User: The target is a WGR domain-containing protein from Streptosporangiaceae.

Target sequence: MVRAIGWELHYRDASANSNKVYRVIVTHRLLITNYAKYGALGQFQFQALPSLAQVRDRAVRITTEKERKGYRASRPVTEFEIALDDYSEVCDGDQGVQRHVRQRILDNLLAAAPELTHD

Starting antibody Fv, numbered sequentially along each chain: VH: EVQLQQSGPELVKPGASVKMSCKASGYTFTRSWMHWVKQKPGQGLEWIGFIIIEYGITKYNEKFKGKATLTSDKSSSTAYMELSSLTSKDSAVYYCARQRSSNSGLDYWGQGTTLTVSS VL: DVLMTQTPLSLPVSLGDQASISCRSSQSDPGNGRIKYLEWYLQKPGQSPKLLIYKVSNRFSGVPDRFSGSGSGTDFTLKISRVEAEDLGVYYCFQRYNFPPTFGGGTKLEIK

Folding the sequences together gives this model.
């Protein structure tokens, strides 16, 4: 398992019938972004970068740009895990990353974010 | 045993900057987040921001963007907060507080650093 | 920003009394109104805050079972079944389910 952190930005404009999310996920060498209508899988970008500093700086820049466009944080920043096999597939930067791998990464992020637990 | 030792009291003139420290011991510094909290005399708590130590990723309360800068030094297990362009409104006690993971609360707090900004 | 309103502002009690402190948020978790990241802190006179309750109802390690947290939607409660002298101080609720995280205004528990 590979440790990751992620956060979500939400844009809502009822007058334009717009309800969409932008997600940023980072590891030490990988920046993942996800842009979707609320509740949908959406579109992913995977970017391997040479250093953690570059991952951090780009993640911050992207987040700042989206906030300027009216996106607002919608979930707490969360820690989660990506299966090693899934991580290896996405680190190749291949545009052919399969849908079920994308769905598992999203599900892991959303499951780590506040699913309501009884305790 | 987990400890957060903050730097001593500061007396500064308006317009100056101050950099205060929070030295961590008794746990793996890089596997946690560090929050900073302001408390004016006789008043409540105000969240400033956090740093995710492993990544160097920072998030700020909008009220403190441009005022506060959060950094860390992994080799000395020390988190820092710099406050700039000080005014009397910045006079307060400032706490650092550890968050063990995204699912935990602020379980250990430093003793506080008193900042007095006087003309 | 989510506003956390605590009531009462001051709660005078006798030792051994039951105490109840309310925290109401201006905005629920957008997921379904169920809030997971709500915490309670106690700040004793001259001390740093200490974590009592996390995730609405979970007691932090070493916190006596006379403390209990509950709530849902926008309304949260901290209860102390039998107040002891060591419980005196200011109680703060804290939400982390929306950004920025915000504290309530505080409730001072004091002996009448």
């Amino acid at each position: 398992m590979v440790r990751a952190i992620g956060w979500e930005l939400h844009y809502r404009d009822a007058s334009a019938n717009s309800n969409k999310v932008y997600r940023v996920i980072v590891t030490h060498r990988l920046l993942i972004t996800n842009y979707a209508k609320y509740g949908a899988l959406g579109q992913f970008q995977f970017q391997a970068l040479p250093s953690l500093a570059q991952v951090r700086d780009r993640a911050v820049r992207i987040t700042t740009e989206k906030e300027r466009k009216g996106y607002r944080a919608s979930r707490p920043v969360t820690e989660f895990e990506i299966a090693l096999d899934d991580y290896s597939e996405v680190c190749d930067g291949d545009q052919g990353v399969q849908r079920h791998v994308r769905q598992r990464i999203l599900d892991n992020l959303l499951a780590a974010a506040p699913e309501l637990t009884h305790d | 045993e987990v400890q957060l030792q903050q730097s001593g009291p500061e007396l500064v003139k308006p317009g100056a900057s101050v950099k205060m420290s929070c030295k961590a011991s008794g746990y793996t510094f890089t596997r946690s987040w560090m929050h900073w909290v302001k408390q004016k005399p006789g008043q409540g708590l105000e969240w400033i921001g956090f740093i995710i130590i492993e990544y160097g990723i920072t998030k700020y309360n909008e009220k403190f963007k441009g005022k506060a800068t959060l950094t860390s030094d992994k080799s000395s297990s020390t988190a820092y907060m710099e406050l700039s362009s000080l005014t009397s409104k910045d006079s307060a006690v400032y706490y650092c507080a550890r968050q063990r993971s995204s699912n935990s609360g602020l379980d250990y707090w430093g003793q506080g650093t008193t900042l007095t900004v006087s003309s | 920003d989510v506003l956390m309103t605590q009531t009462p502002l001051s709660l005078p009690v006798s030792l051994g009394d039951q105490a109840s402190i309310s925290c109401r948020s201006s905005q629920s978790d957008p997921g379904n109104g169920r809030i997971k990241y709500l915490e309670w802190y106690l700040q004793k006179p001259g001390q740093s805050p200490k974590l009592l309750i996390y995730k609405v109802s979970n007691r932090f390690s070493g916190v006596p079972d006379r403390f209990s947290g509950s709530g849902s939607g926008t309304d949260f409660t901290l209860k102390i079944s039998r107040v002891e002298a060591e419980d005196l101080g200011v109680y703060y609720c804290f939400q982390r389910y929306n950004f920025p995280p915000t504290f309530g205004g505080g409730t001072k528990l004091e002996i009448k």

Model: All structures and binding effects here are computed predictions, not experimental measurements.

User: Does the variant with glutamate in place of light Phe99 bind more tightly than the starting design?

Model: Yes, it is predicted to bind more tightly, and it becomes the template. In CDR-L3, the phenylalanine rests on the target's Ala73, while the glutamate lies against the target's Leu116. The pose shifts: heavy Trp33 gains a hydrogen bond to the target's Glu79, and heavy Ile52 and Lys59 lose some packing. The benefit may come from this repositioning.

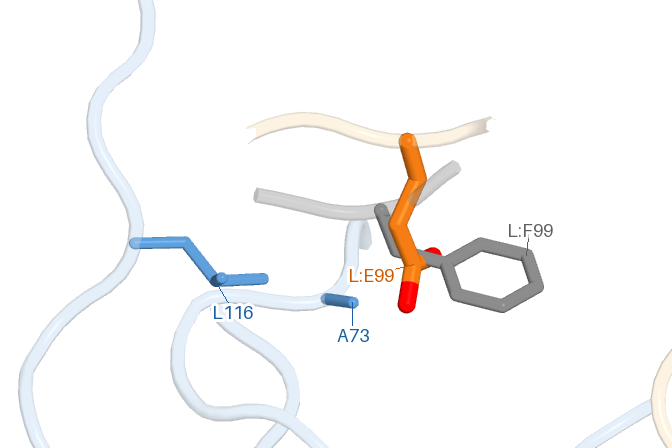
Glutamate in place of light Phe99 with Ala73 and Leu116, showing the old side chain in gray, the new in orange and target residues in blue. Dashes in these pictures mark polar contacts in a single prediction; some don't hold up in repeat predictions, and the text doesn't count them.

User: Is the interaction reinforced by leucine in place of heavy Glu54, arginine in place of heavy Ser101 and lysine in place of light Arg34?

Model: No, it is predicted to be severely undermined, with no reliable pose. Heavy Glu54 in CDR-H2 forms a salt bridge with the target's Arg3 and a hydrogen bond to its His28, and leucine can do neither. That is a plausible cause, since the other replaced residues have little or no target contact.

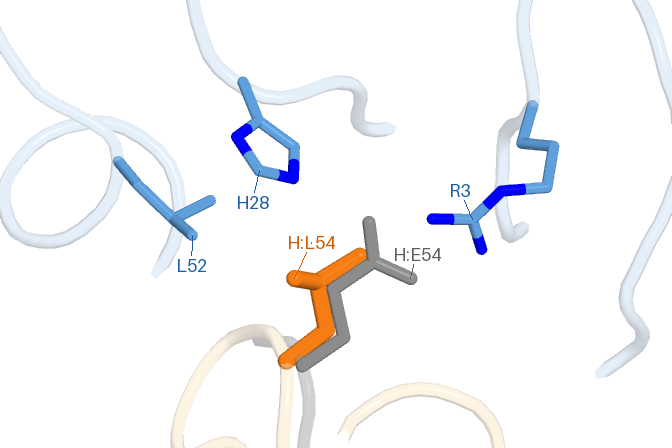
Leucine in place of heavy Glu54, overlaid on the template's pose, with the target's Arg3, His28 and Leu52.

User: Would glutamate in place of heavy Ile57 and histidine in place of light Ser28 be worth keeping?

Model: No, predicted binding declines sharply, and the variant cannot be placed with confidence. Heavy Ile57 packs against the target's Trp7 and Arg56, while light Ser28 has no lasting contact. Glutamate might seem a partner for that arginine, but the site probably prefers a hydrophobic side chain.

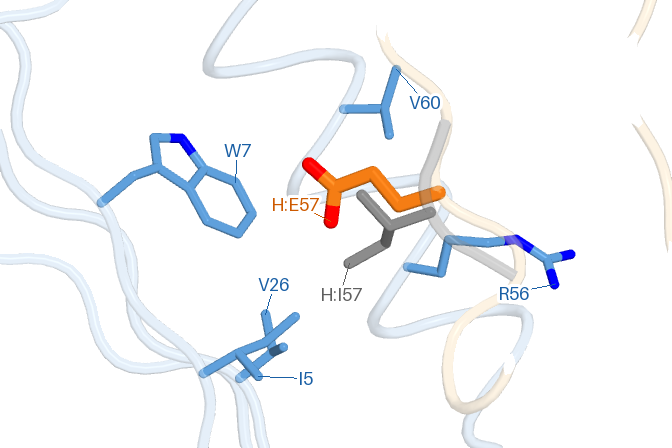
Glutamate in place of heavy Ile57, overlaid on the template's pose, with the target's Ile5, Trp7 and Arg56.

User: What happens to affinity with valine in place of heavy Phe50, valine in place of light Asp29 and arginine in place of light Tyr97?

Model: Predicted affinity falls steeply. Heavy Val50 gives up the ring's packing on the target's Val77, and light Val29 loses a faint contact with its Thr117. Light Arg97 only grazes the target, without the tyrosine's backbone hydrogen bond to Thr117. The pose moves, and heavy Trp33 loses its hydrogen bond. No single substitution can be blamed.

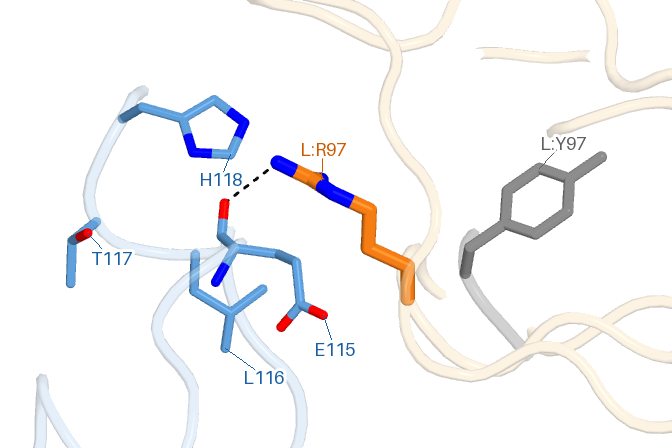
Arginine in place of light Tyr97, with the target's Glu115, Leu116 and Thr117.

User: I'm worried that serine in place of light Arg96 might wreck binding. Should I be?

Model: Yes, binding is predicted to worsen greatly. The arginine only brushes the target's Leu116, and losing that hardly explains the drop. However, the pose shifts, and heavy Ile52, Ile57 and Ser102 all lose contacts, so the arginine may help orient the binding loops.

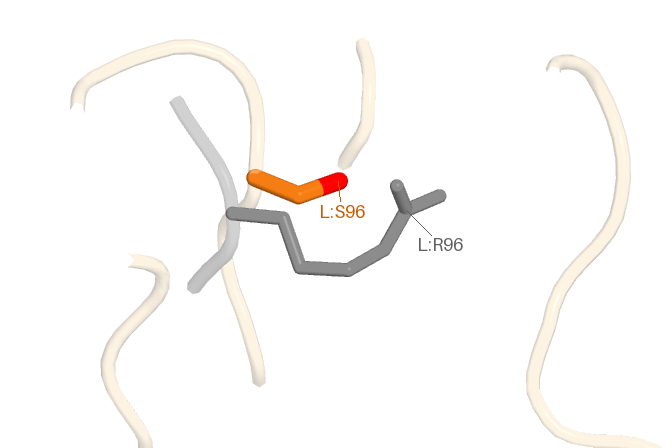
Serine in place of light Arg96, with no target residue near enough to draw.

User: Does glycine in place of heavy Asn103 weaken or strengthen the grip?

Model: Neither, the predicted grip is essentially unchanged. Neither residue holds a contact with the target at this CDR-H3 position, and the template keeps its asparagine.

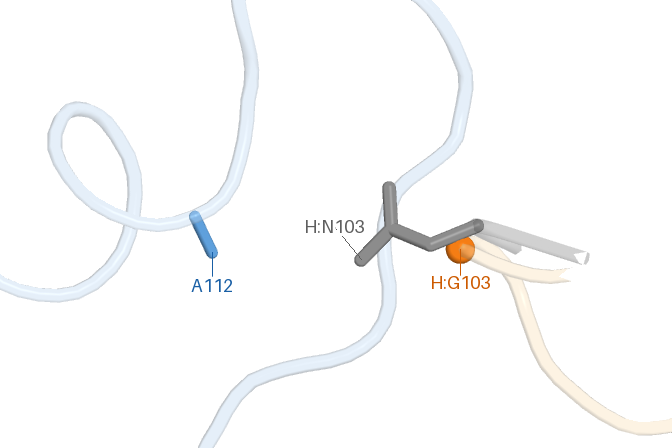
Glycine in place of heavy Asn103, with the target's Ala112.

User: Is binding tighter with lysine in place of heavy Arg31 and valine in place of heavy Ile57?

Model: No, it is predicted to be much looser, though both substitutions are conservative. Heavy Arg31 lies against the target's Arg3 despite their like charges, and lysine loses that contact. The shorter valine meets the target's Ile5 instead of Trp7 and Arg56. Heavy Ser102 also loses its hydrogen bond to the backbone of the target's Glu79.

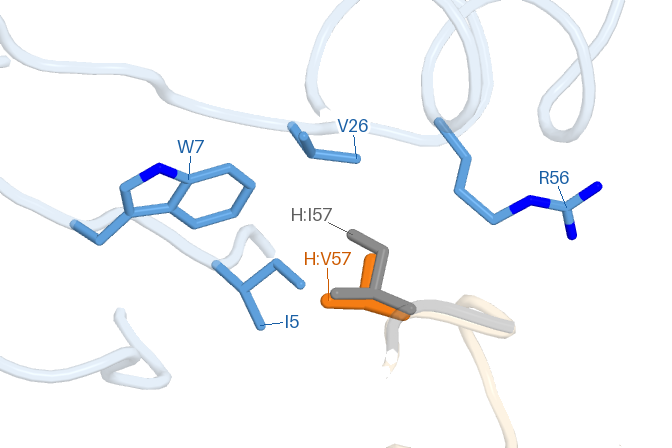
Valine in place of heavy Ile57, with the target's Ile5, Trp7 and Arg56.

User: Are aspartate in place of heavy Glu54 and asparagine in place of heavy Ser102 likely to reinforce the interaction?

Model: Yes, the prediction is that they do, and this becomes the template. Aspartate keeps the salt bridge to the target's Arg3 and the hydrogen bond to His28. Asparagine, like serine, bonds to the backbone of the target's Glu79. It gives up a bond from its own backbone but packs against Thr78 and Glu79. The larger polar side chain may fit this strand better, though the effects cannot be separated.

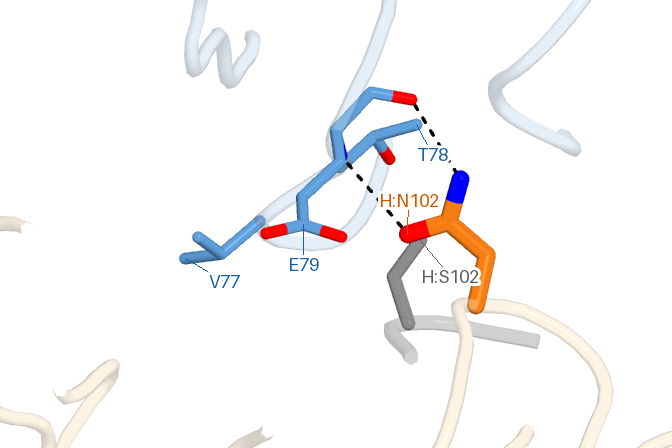
Asparagine in place of heavy Ser102, with the target's Val77, Thr78 and Glu79.

User: Would arginine in place of heavy Trp33 and glutamate in place of heavy Asp54 be worth adopting?

Model: No, predicted binding declines. Glutamate makes the same polar contacts as aspartate. Arginine, in CDR-H1, forms a salt bridge with the target's Glu79 and a hydrogen bond to the backbone of Val77, but lacks the tryptophan's packing on both. The new bonds apparently do not make up for the ring.

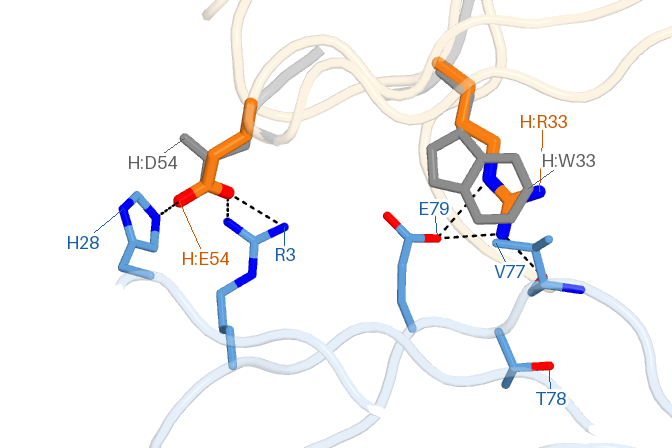
Arginine in place of heavy Trp33 and glutamate in place of heavy Asp54, with the target's Arg3, His28, Val77 and Glu79.

User: Tell me what tyrosine in place of heavy Phe50, glutamate in place of heavy Asp54 and proline in place of light Tyr97 do to affinity.

Model: They raise predicted affinity, and the template takes all three. The contacts do not explain why. Heavy Tyr50 only skims the target's Val77, where phenylalanine packs, and light Pro97 lacks the backbone hydrogen bond to the target's Thr117. Heavy Glu54 keeps hold of the target's Arg3 and His28 but nears the like-charged Glu79. Proline may stiffen CDR-L3, but nothing isolates its effect.

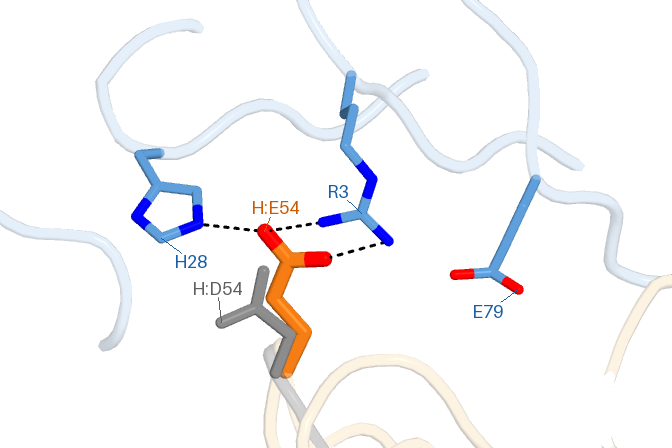
Glutamate in place of heavy Asp54, with the target's Arg3, His28 and Glu79.

User: Should I worry about glutamine in place of heavy Ile52 and valine in place of heavy Ile57?

Model: Yes, binding is predicted to worsen. Glutamine still packs on the target's Ile5, adding Val77 and a hydrogen bond to Glu79. Valine touches the target's Ile5 and Trp7 but misses Arg56. Meanwhile heavy Trp33 loses its bond to Glu79 and heavy Glu54 its salt bridge, so the new contacts may come at the expense of better ones.

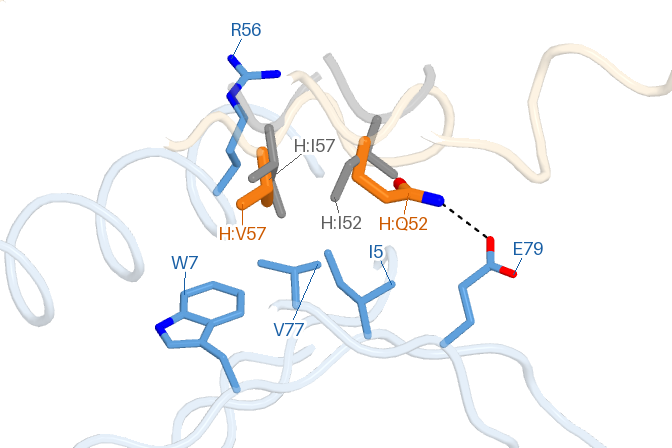
Glutamine in place of heavy Ile52 and valine in place of heavy Ile57, with the target's Ile5, Trp7, Arg56, Val77 and Glu79.

User: Is the grip weaker or stronger with tryptophan in place of heavy Tyr50, leucine in place of heavy Tyr55 and leucine in place of heavy Asn102?

Model: It is predicted to be far weaker, with no dependable pose. Heavy Tyr55 nestles against the target's Ala4, Ile5, Val26 and Leu52 and hydrogen bonds to the Ala4 backbone. Leucine has neither its ring nor its hydroxyl. Heavy Leu102 also lacks asparagine's hydrogen-bonding amide, and the bulkier heavy Trp50 may contribute.

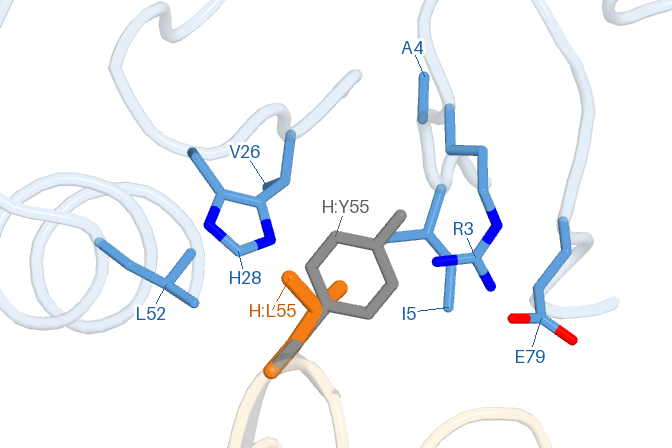
Leucine in place of heavy Tyr55, overlaid on the template's pose, with the target's Ala4, Ile5, Val26 and Leu52.

User: Does the variant with serine in place of heavy Tyr50 and lysine in place of heavy Tyr55 bind more tightly than the template?

Model: No, far less tightly in the prediction, and its placement is uncertain. Lysine would bring a charge into the hydrophobic patch that heavy Tyr55 covers, which is probably costly. Serine also removes the ring beside the target's Val77.

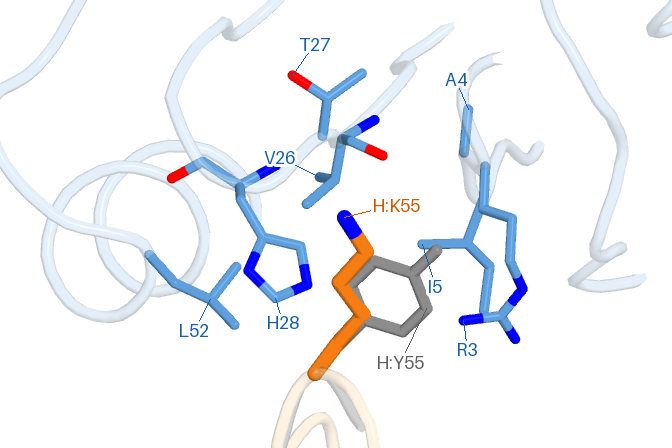
Lysine in place of heavy Tyr55, overlaid on the template's pose, with the target's Ala4, Ile5, Val26 and Leu52.

User: Is the interaction reinforced by lysine in place of heavy Tyr55, valine in place of heavy Ile57 and asparagine in place of light Arg34?

Model: No, it is predicted to be badly undermined, and no convincing pose emerges. Light Arg34 makes no lasting contact, so suspicion falls on CDR-H2. Heavy Tyr50 is intact here, which points toward the lost heavy Tyr55, although shortening heavy Ile57 probably hurts too.

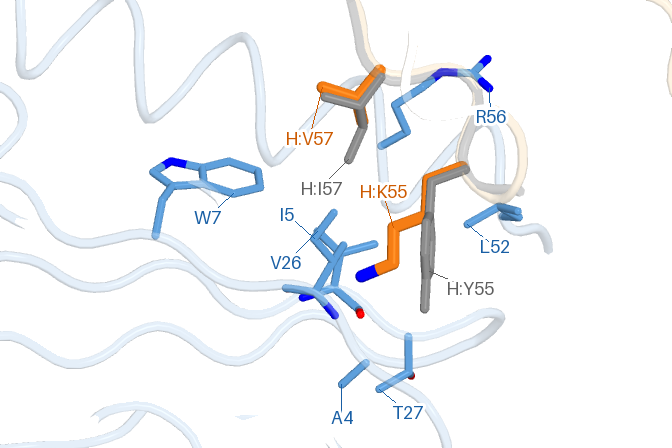
Lysine in place of heavy Tyr55 and valine in place of heavy Ile57, overlaid on the template's pose, with the target's Ile5, Trp7, Val26 and Arg56.

User: Would leucine in place of heavy Trp33 and valine in place of heavy Gln99 be worth keeping?

Model: No, predicted binding drops a great deal. Leucine still meets the target's Val77 but neither packs on nor bonds to Glu79. Heavy position 99 stays out of contact. The pose shifts, and heavy Arg31 gains a salt bridge to the target's Glu79, which apparently cannot compensate.

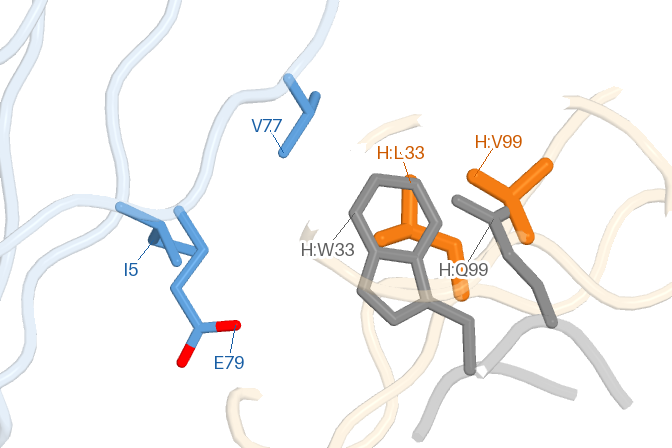
Leucine in place of heavy Trp33 and valine in place of heavy Gln99, with the target's Ile5, Val77 and Glu79.

User: What does arginine in place of heavy Trp33 do to affinity on its own?

Model: It lowers predicted affinity. Arginine bonds to the backbone of the target's Val77, this time without a salt bridge, and the tryptophan's packing and hydrogen bond to Glu79 are gone. This isolated substitution suggests the site wants a broad ring that can also donate a hydrogen bond.

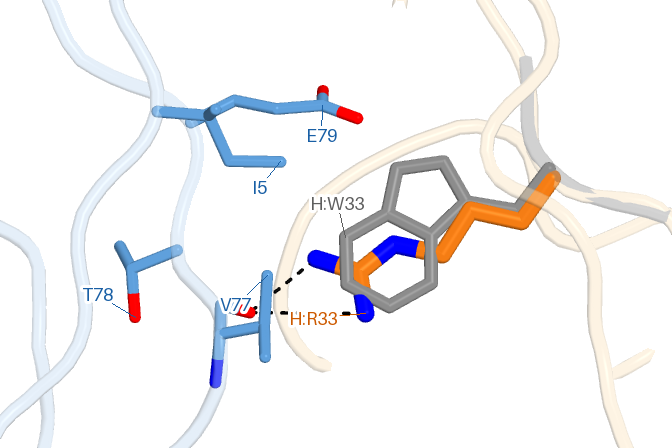
Arginine in place of heavy Trp33, with the target's Val77, Thr78 and Glu79.

User: Which design comes out best, and what does this target want?

Model: The best carries heavy Tyr50, heavy Asn102, light Pro97 and light Glu99. It is predicted to bind far better than the start, with a confidently modelled interface.

Final sequence: VH: EVQLQQSGPELVKPGASVKMSCKASGYTFTRSWMHWVKQKPGQGLEWIGYIIIEYGITKYNEKFKGKATLTSDKSSSTAYMELSSLTSKDSAVYYCARQRSNNSGLDYWGQGTTLTVSS VL: DVLMTQTPLSLPVSLGDQASISCRSSQSDPGNGRIKYLEWYLQKPGQSPKLLIYKVSNRFSGVPDRFSGSGSGTDFTLKISRVEAEDLGVYYCFQRPNEPPTFGGGTKLEIK

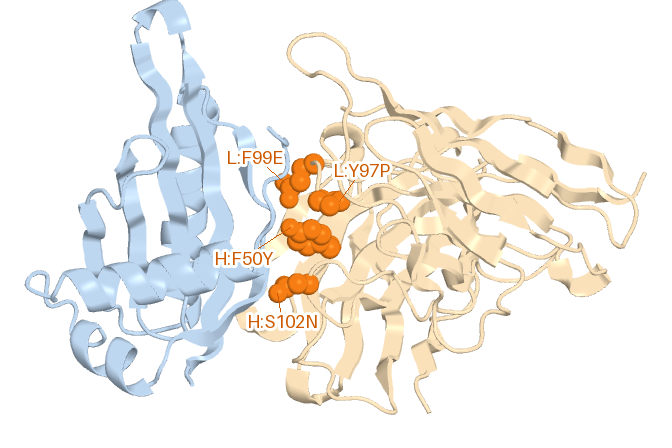
The final complex, with the target in pale blue, the binder in pale orange and side chains that differ from the start as orange spheres.

The predictions favor an interface carried mainly by the heavy chain. CDR-H2 wants tyrosine at 55 against the target's hydrophobic patch, isoleucine at 52 and 57 against its Ile5, Trp7 and Arg56, and an acid of either length at 54 for its Arg3 and His28. The target's Val77 to Glu79 stretch suits heavy Trp33 and a hydrogen-bonding side chain such as heavy Asn102. Several of these preferences are inferred from combined substitutions.

The light chain touches little, yet Arg96 and Glu99 are favored there, possibly for their effect on the pose. The predictions argue against charges at heavy 55 or 57, shortening heavy Ile57, removing the acid at heavy 54, and trading heavy Trp33 for a salt bridge.